User: The target is a bacterial GIY-YIG domain-containing protein.

Target sequence: MHYVYILKSEKDNRLYIGYSSDLKNRIKDHNEGLVGATKHRRPLELIYYEAYNDKKLAREREIQLKKFGSSYQGLIKRLKLK

Starting minibinder: QRYIVVVVLKNKENLSAEDYEFLEELTREALRAVENLTPEEAEEEVRRLMERYGRRRSRLGIRIVEQ

Computed backbone of the complex, before any changes:
Amino acid sequence: MHYVYILKSEKDNRLYIGYSSDLKNRIKDHNEGLVGATKHRRPLELIYYEAYNDKKLAREREIQLKKFGSSYQGLIKRLKLK
Amino acid sequence: QRYIVVVVLKNKENLSAEDYEFLEELTREALRAVENLTPEEAEEEVRRLMERYGRRRSRLGIRIVEQ
């Protein structure tokens, strides 16, 4: 399975969007400081993910969400996040 | 054919290892359901799965999307 996930930083209350095929271990890596983009933003909380059978679709979804455009804004409204 | 399972908003608690195992199993079952059923049937099956696996402190939403 292929996951597109969103973490919330407890330090800055901002979101992080990522991809992984192993959600548990990836979140562990984030909170152990092994991911450069988030090591200074720890701790991080998993608040949302999507799962796909196709890696290409998951990667495309990650790219769309990372544009922070209408797809992202629509998702944030449904999740009632800022 | 593609499938989206939208899961889990927890505001105040970190997920345990047991929570991840539960989420993985729920997600696998939901993806299997969407592969074998029409969109309407798959949504109903996902709803039943969520009721069976319901968590008091989790807010779960699962949606099926085809492109």

The structures and binding effects described here may be plausible, but all are computed rather than measured.

What do the binder changes E13R and L31F do in the first round?

Model: Together they are predicted to boost binding, and both carry forward. In the binder's first helix, L31 rests against target M1 and A51. The larger F31 keeps both and also reaches Y52 and N53. Loop position 13 only grazes target E45 either way. Elsewhere, binder E24 gains contact with target L23, while binder R2 leaves target L57. The ring's wider coverage is a likely benefit, though neither change is tested alone.

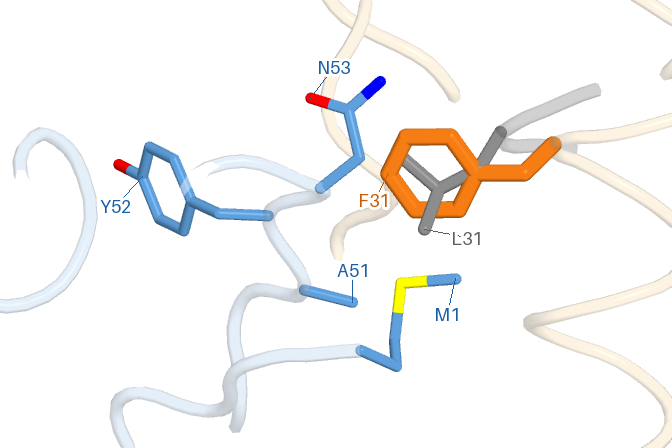
L31F beside target M1, A51, Y52 and N53, with the old side chain gray, the new one orange and target residues blue. Only one of the repeated predictions is pictured each time, with dashes for its possible hydrogen bonds; the text follows the consensus of the predictions, so the two can differ.

User: Building on that, what about L9Y with R28Y?

Model: The modelled interface deteriorates, so both are dropped. L9, in the binder's first strand, nestles against target L46 and I47 and forms a backbone hydrogen bond with I47. Y9 merely brushes I47, suggesting that the ring fits poorly where leucine allows strand pairing. Helix position 28 stays marginal to target M1.

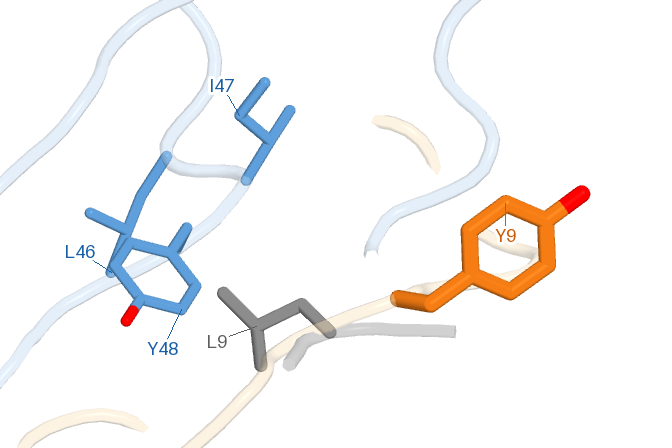
L9Y with target L46, I47 and Y48.

User: How does Y20I fare?

Model: It performs about level in silico with the best design so far, so Y20 stays. This first-helix tyrosine lies against target K24, I27 and L46. Isoleucine keeps K24 and I27 but trades L46 for target L23, apparently an even hydrophobic exchange in this design.

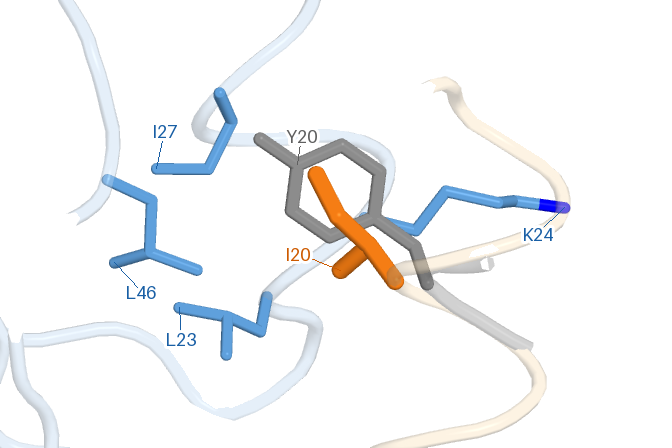
Y20I with target L23, K24, I27 and L46.

User: What happens with V7F and A17D?

Model: The pair underperforms in silico and is set aside. On the first strand, F7 keeps valine's packing and backbone hydrogen bond with target Y49, finding no new partner for its bulk. On the first helix, D17 meets target K24 more fully than alanine does. A crowded ring or an aspartate that weakens the helix could be responsible, but the contacts show no clear cause.

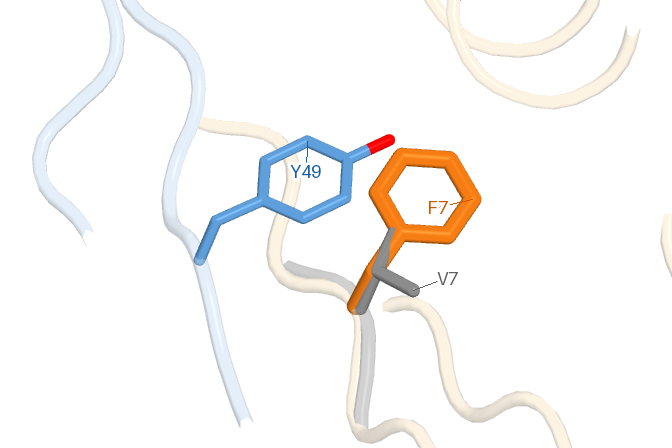
V7F beside target Y49.

User: And A17E together with V65E?

Model: Predicted binding is essentially unchanged, and neither is kept. Where A17 skims target K24, E17 leans on it and forms a salt bridge with target K28. Position 65, in the second strand, goes from no lasting contact to a salt bridge with target R78. These charge pairs may only just repay the cost of shedding water.

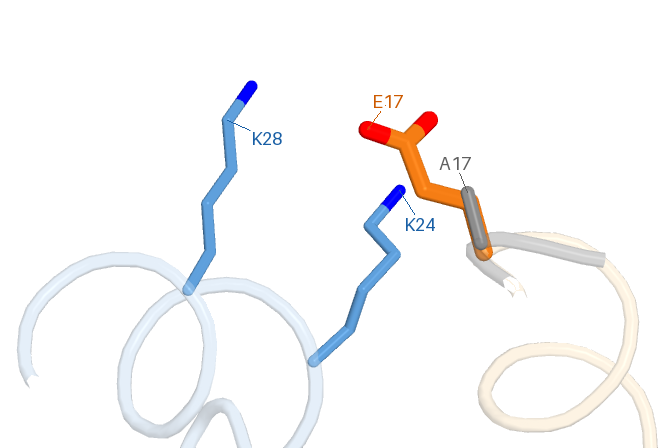
A17E with target K24 and K28.

User: What comes of L9E plus N11L?

Model: They are predicted to diminish binding and are discarded. E9 gives up leucine's packing and backbone bond at target I47, turning to Y48, L79 and a salt bridge with R78. Loop residue 11, previously free of the target, now covers its L46, I47 and Y49. Meanwhile, binder V5 loses its backbone bond to target A51, and binder I4 and V6 lose packing. The new contacts seem to come at the expense of strand pairing.

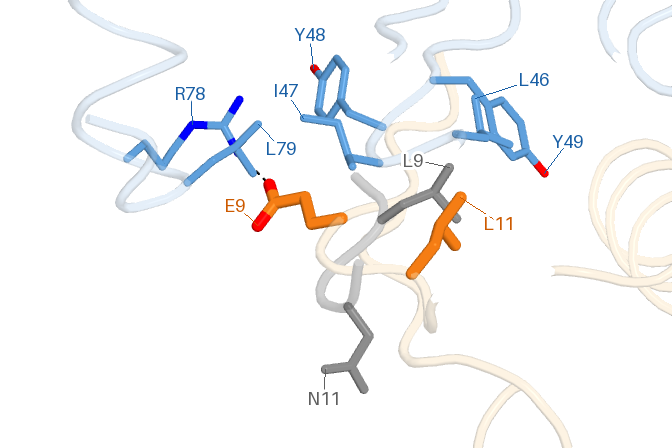
L9E and N11L, with the old binder overlaid on the new pose, near target L46, I47, Y48, Y49, R78 and L79.

User: What does Y53E do?

Model: The modelled interface improves greatly, making this the best design so far. Position 53 sits in the binder's second helix, and neither residue makes sustained contact with the target, so contacts do not explain the gain. An effect on the binder's own fold or charge is possible.

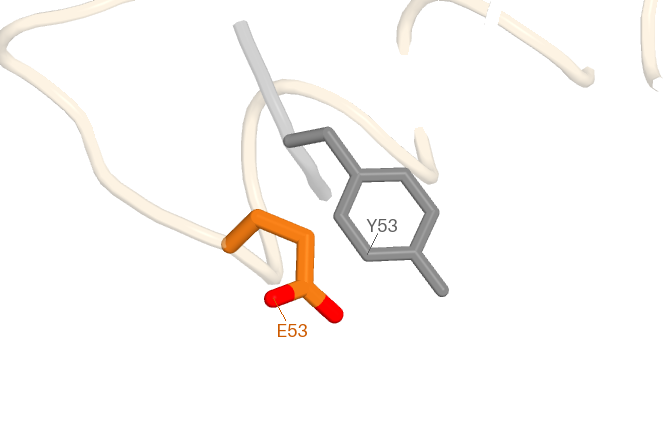
Y53E, with the old binder overlaid on the new pose and no target residue near enough to draw.

User: How about L23F and Q67A?

Model: This version underperforms badly in silico, so neither stays. Like the leucine, binder F23 in the first helix presses on target Y49 and hydrogen-bonds to it through the backbone. At the binder's tail, A67 loses only a faint touch on target Y52. Such similar contacts leave the drop unexplained, although the ring may be too bulky here.

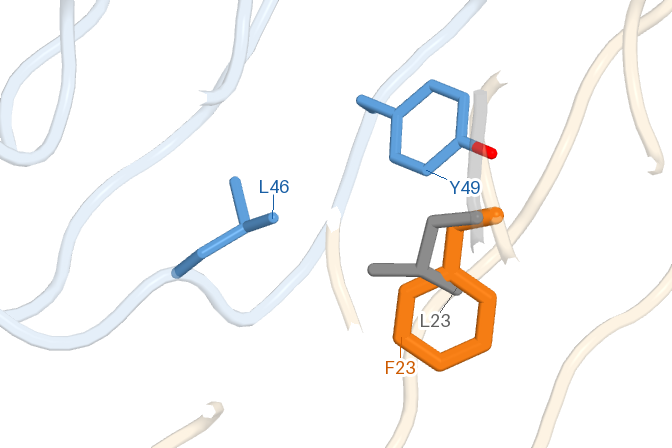
Binder L23F with target L46 and Y49.

User: What is the effect of R2F?

Model: It is predicted to diminish binding sharply, and R2 remains. In the best design so far, this loop arginine lies along target L57 and forms a salt bridge with target D54. Phenylalanine keeps the L57 contact but cannot pair with the acid. The site seems to suit a side chain with both a greasy stem and a positive tip.

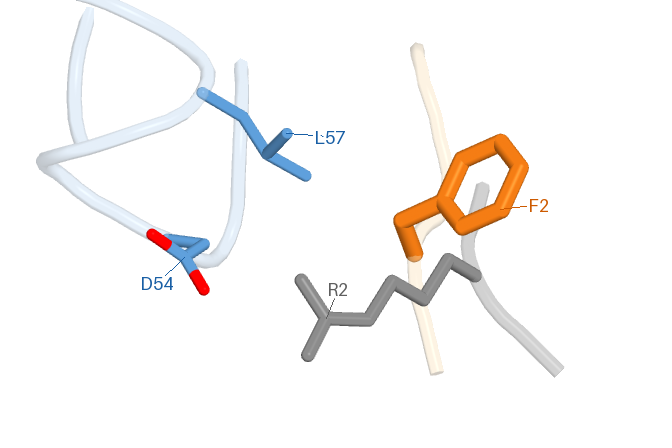
R2F with target D54 and L57.

User: And N14R?

Model: The modelled interface deteriorates, so the change is dropped. N14, in the loop after the first strand, has no regular target partner, and arginine only grazes target P43. Binder R63 also ends up near target R78, so repulsion between them may contribute.

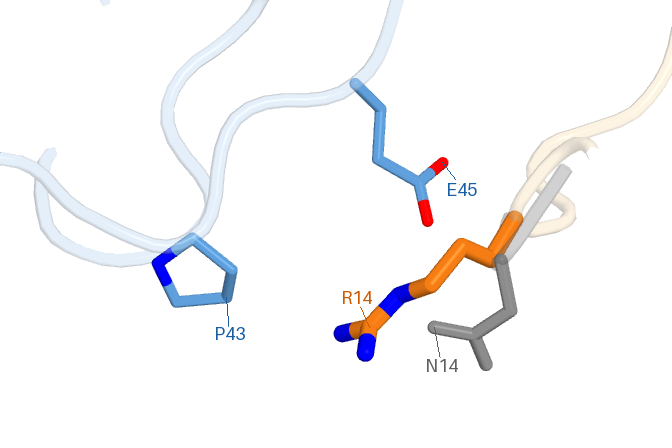
N14R near target P43 and E45.

User: What if V8I is combined with Y20I?

Model: The combination underperforms by a wide margin in silico and is not kept. On the first strand, V8 touches target Y48 and L79, whereas I8 holds only Y48. I20 retains the tyrosine's partners and adds target L23. Losing L79 or the aromatic ring could matter, but this round cannot separate them.

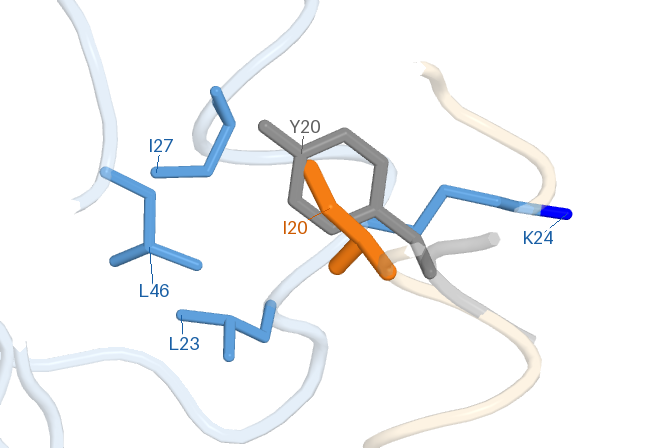
Y20I among target L23, K24, I27 and L46.

User: How does R2E turn out?

Model: The modelled interface deteriorates severely, and arginine again stays. Glutamate loses the salt bridge to target D54 and scarcely reaches L57. It also brings a negative charge toward an acidic spot, which supports the inference that arginine suits this position.

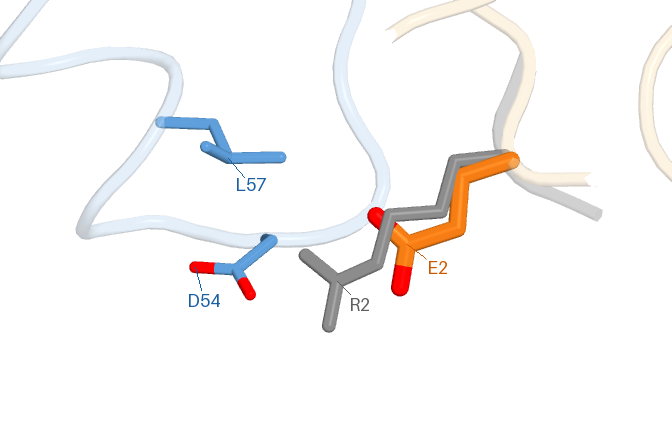
R2E with target D54 and L57.

User: What about V6I with R59G?

Model: This pair outperforms the best design so far in silico, and both changes carry forward. Strand residue 6 sits against target Y48 before and after, and isoleucine may fill that space better. Loop residue 59 has no persistent target contact in either form, though glycine could ease a turn. Neither can be credited alone. The salt bridge from binder R2 to target D54 disappears, so that bond cannot be the whole reason arginine is favored there.

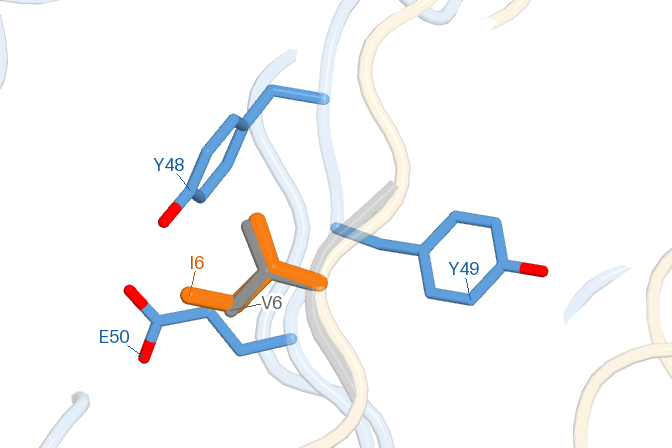
V6I with target Y48, Y49 and E50.

User: What does Y20I alone do on this design?

Model: Here it is predicted to diminish binding greatly, so Y20 stays. I20 still meets target K24, I27 and L46 and adds L23, but binder V8 loses target L79, hinting at a shift along the interface. The local contacts do not explain the size of the loss. The same change is neutral before Y53E, V6I and R59G are present, so its effect appears to depend on the rest of the binder.

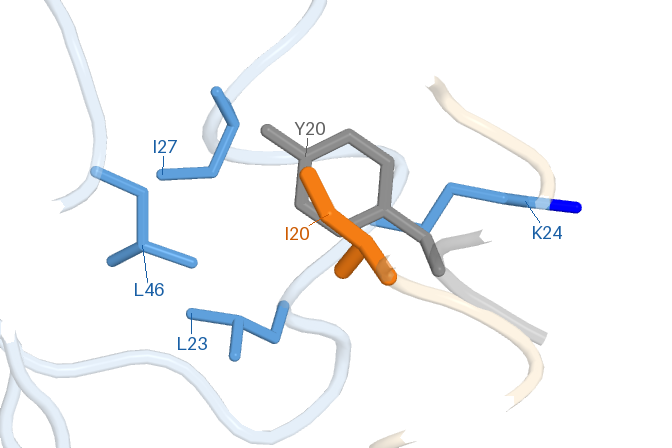
Y20I facing target L23, K24, I27 and L46.

User: How do K12H and N14R fare together?

Model: They underperform heavily in silico and are left out. Loop residue K12 lies against target E45, near the like charge of target K8. H12 keeps E45, adds target I47 and removes that charge pairing, while R14 again just brushes target P43. These contacts look harmless and do not account for the result, though N14R is already unfavorable alone.

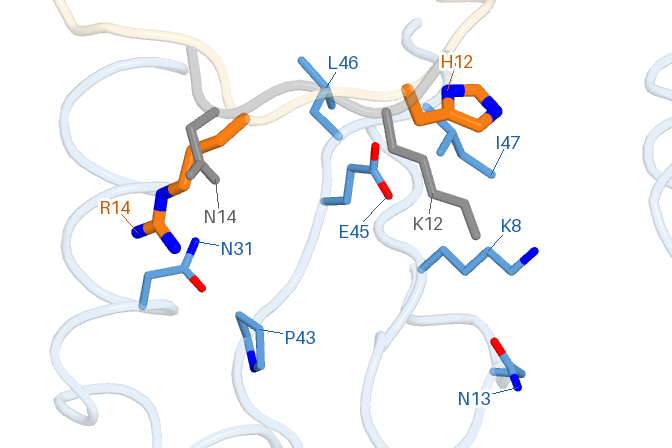
K12H and N14R with nearby target residues, including K8, P43, E45 and I47.

User: And K10R with Y20I?

Model: The modelled interface deteriorates markedly, so neither is adopted. Loop residue 10 gains a contact with target K82 that lysine lacks, while I20 exchanges target L46 for L23. Y20I alone does similar damage to this design, so it may be enough to explain the drop.

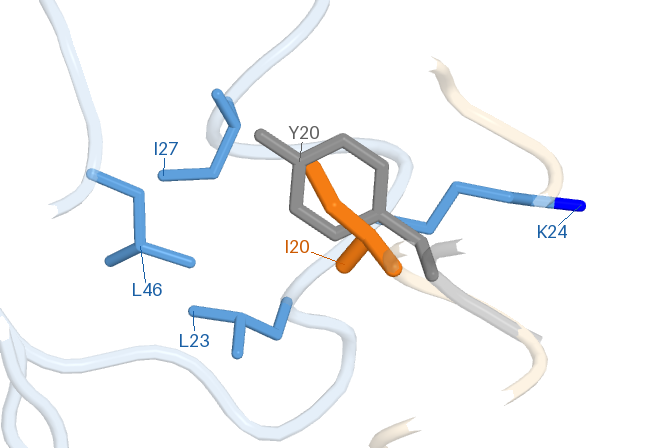
Y20I alongside target L23, K24, I27 and L46.

User: What about pairing K10R with N14R?

Model: That is predicted to diminish binding substantially, and both are dropped. Neither lysine nor arginine at position 10 settles on the target here, and R14 adds only glancing contacts with target P43 and E45. The cause is unclear, but each design carrying N14R has fared worse.

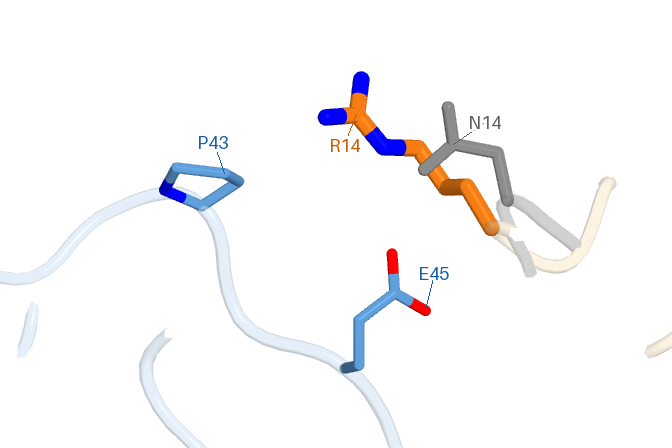
N14R beside target P43 and E45.

User: What happens with V7D and Y20F?

Model: The design underperforms severely in silico and is not retained. D7 loses valine's packing and backbone bond with target Y49, only skirting I47, Y48 and L79. The backbone bond from binder V5 to target A51 also goes, as does packing by binder I4 and I6. F20 keeps the tyrosine's partners and adds target L23. Aspartate is a poor strand former and costly to bury, making it the likelier cause, although it is not tested alone.

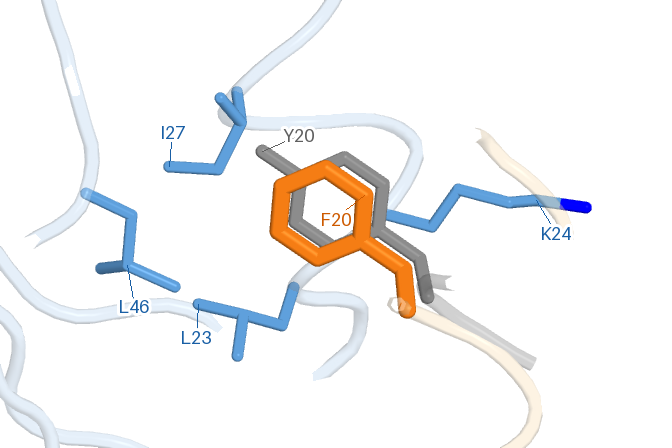
Y20F with target L23, K24, I27 and L46.

User: Which design comes out best overall?

Model: The one carrying V6I, E13R, L31F, Y53E and R59G. It far outperforms the starting design in silico, and its interface is predicted with confidence.

Final sequence: QRYIVIVVLKNKRNLSAEDYEFLEELTREAFRAVENLTPEEAEEEVRRLMEREGRRRSGLGIRIVEQ

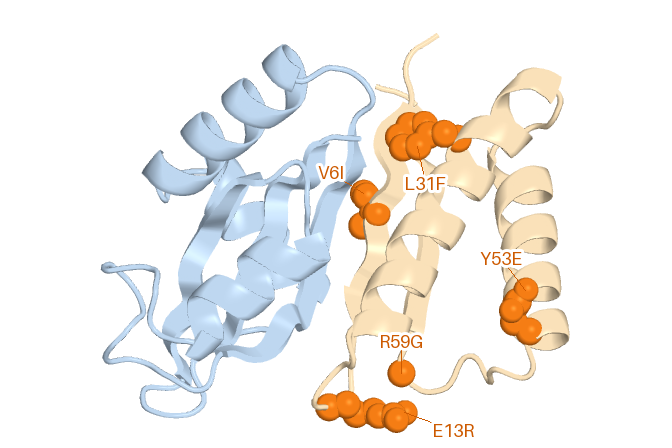
The whole final complex, with the target pale blue, the binder pale orange and side chains that differ from the start as orange spheres.

User: What does this target want from a binder?

Model: The predictions favor a binder strand paired with the target's own, with backbone hydrogen bonds from V5, V7 and L9 to target A51, Y49 and I47, respectively. Aliphatic side chains suit this strand: valine at 7, leucine at 9, and I6 and V8 against target Y48.

Alongside it, the favored first helix places Y20 on target K24, I27 and L46, binder L23 and T27 at target Y49, and an aromatic F31 across target M1, A51, Y52 and N53. Arginine is preferred at binder position 2, near target D54 and L57. Glutamate is favored over tyrosine at binder position 53, despite having no steady target partner.

The predictions argue against replacing R2, putting isoleucine at 20 or putting arginine at 14. Designs with acidic or aromatic residues at 7 or 9, or phenylalanine at 23, also fare worse, though each carries a second change. Added salt bridges bring no dependable gain, and the models favor keeping the strand pairing and the hydrophobic packing around it intact.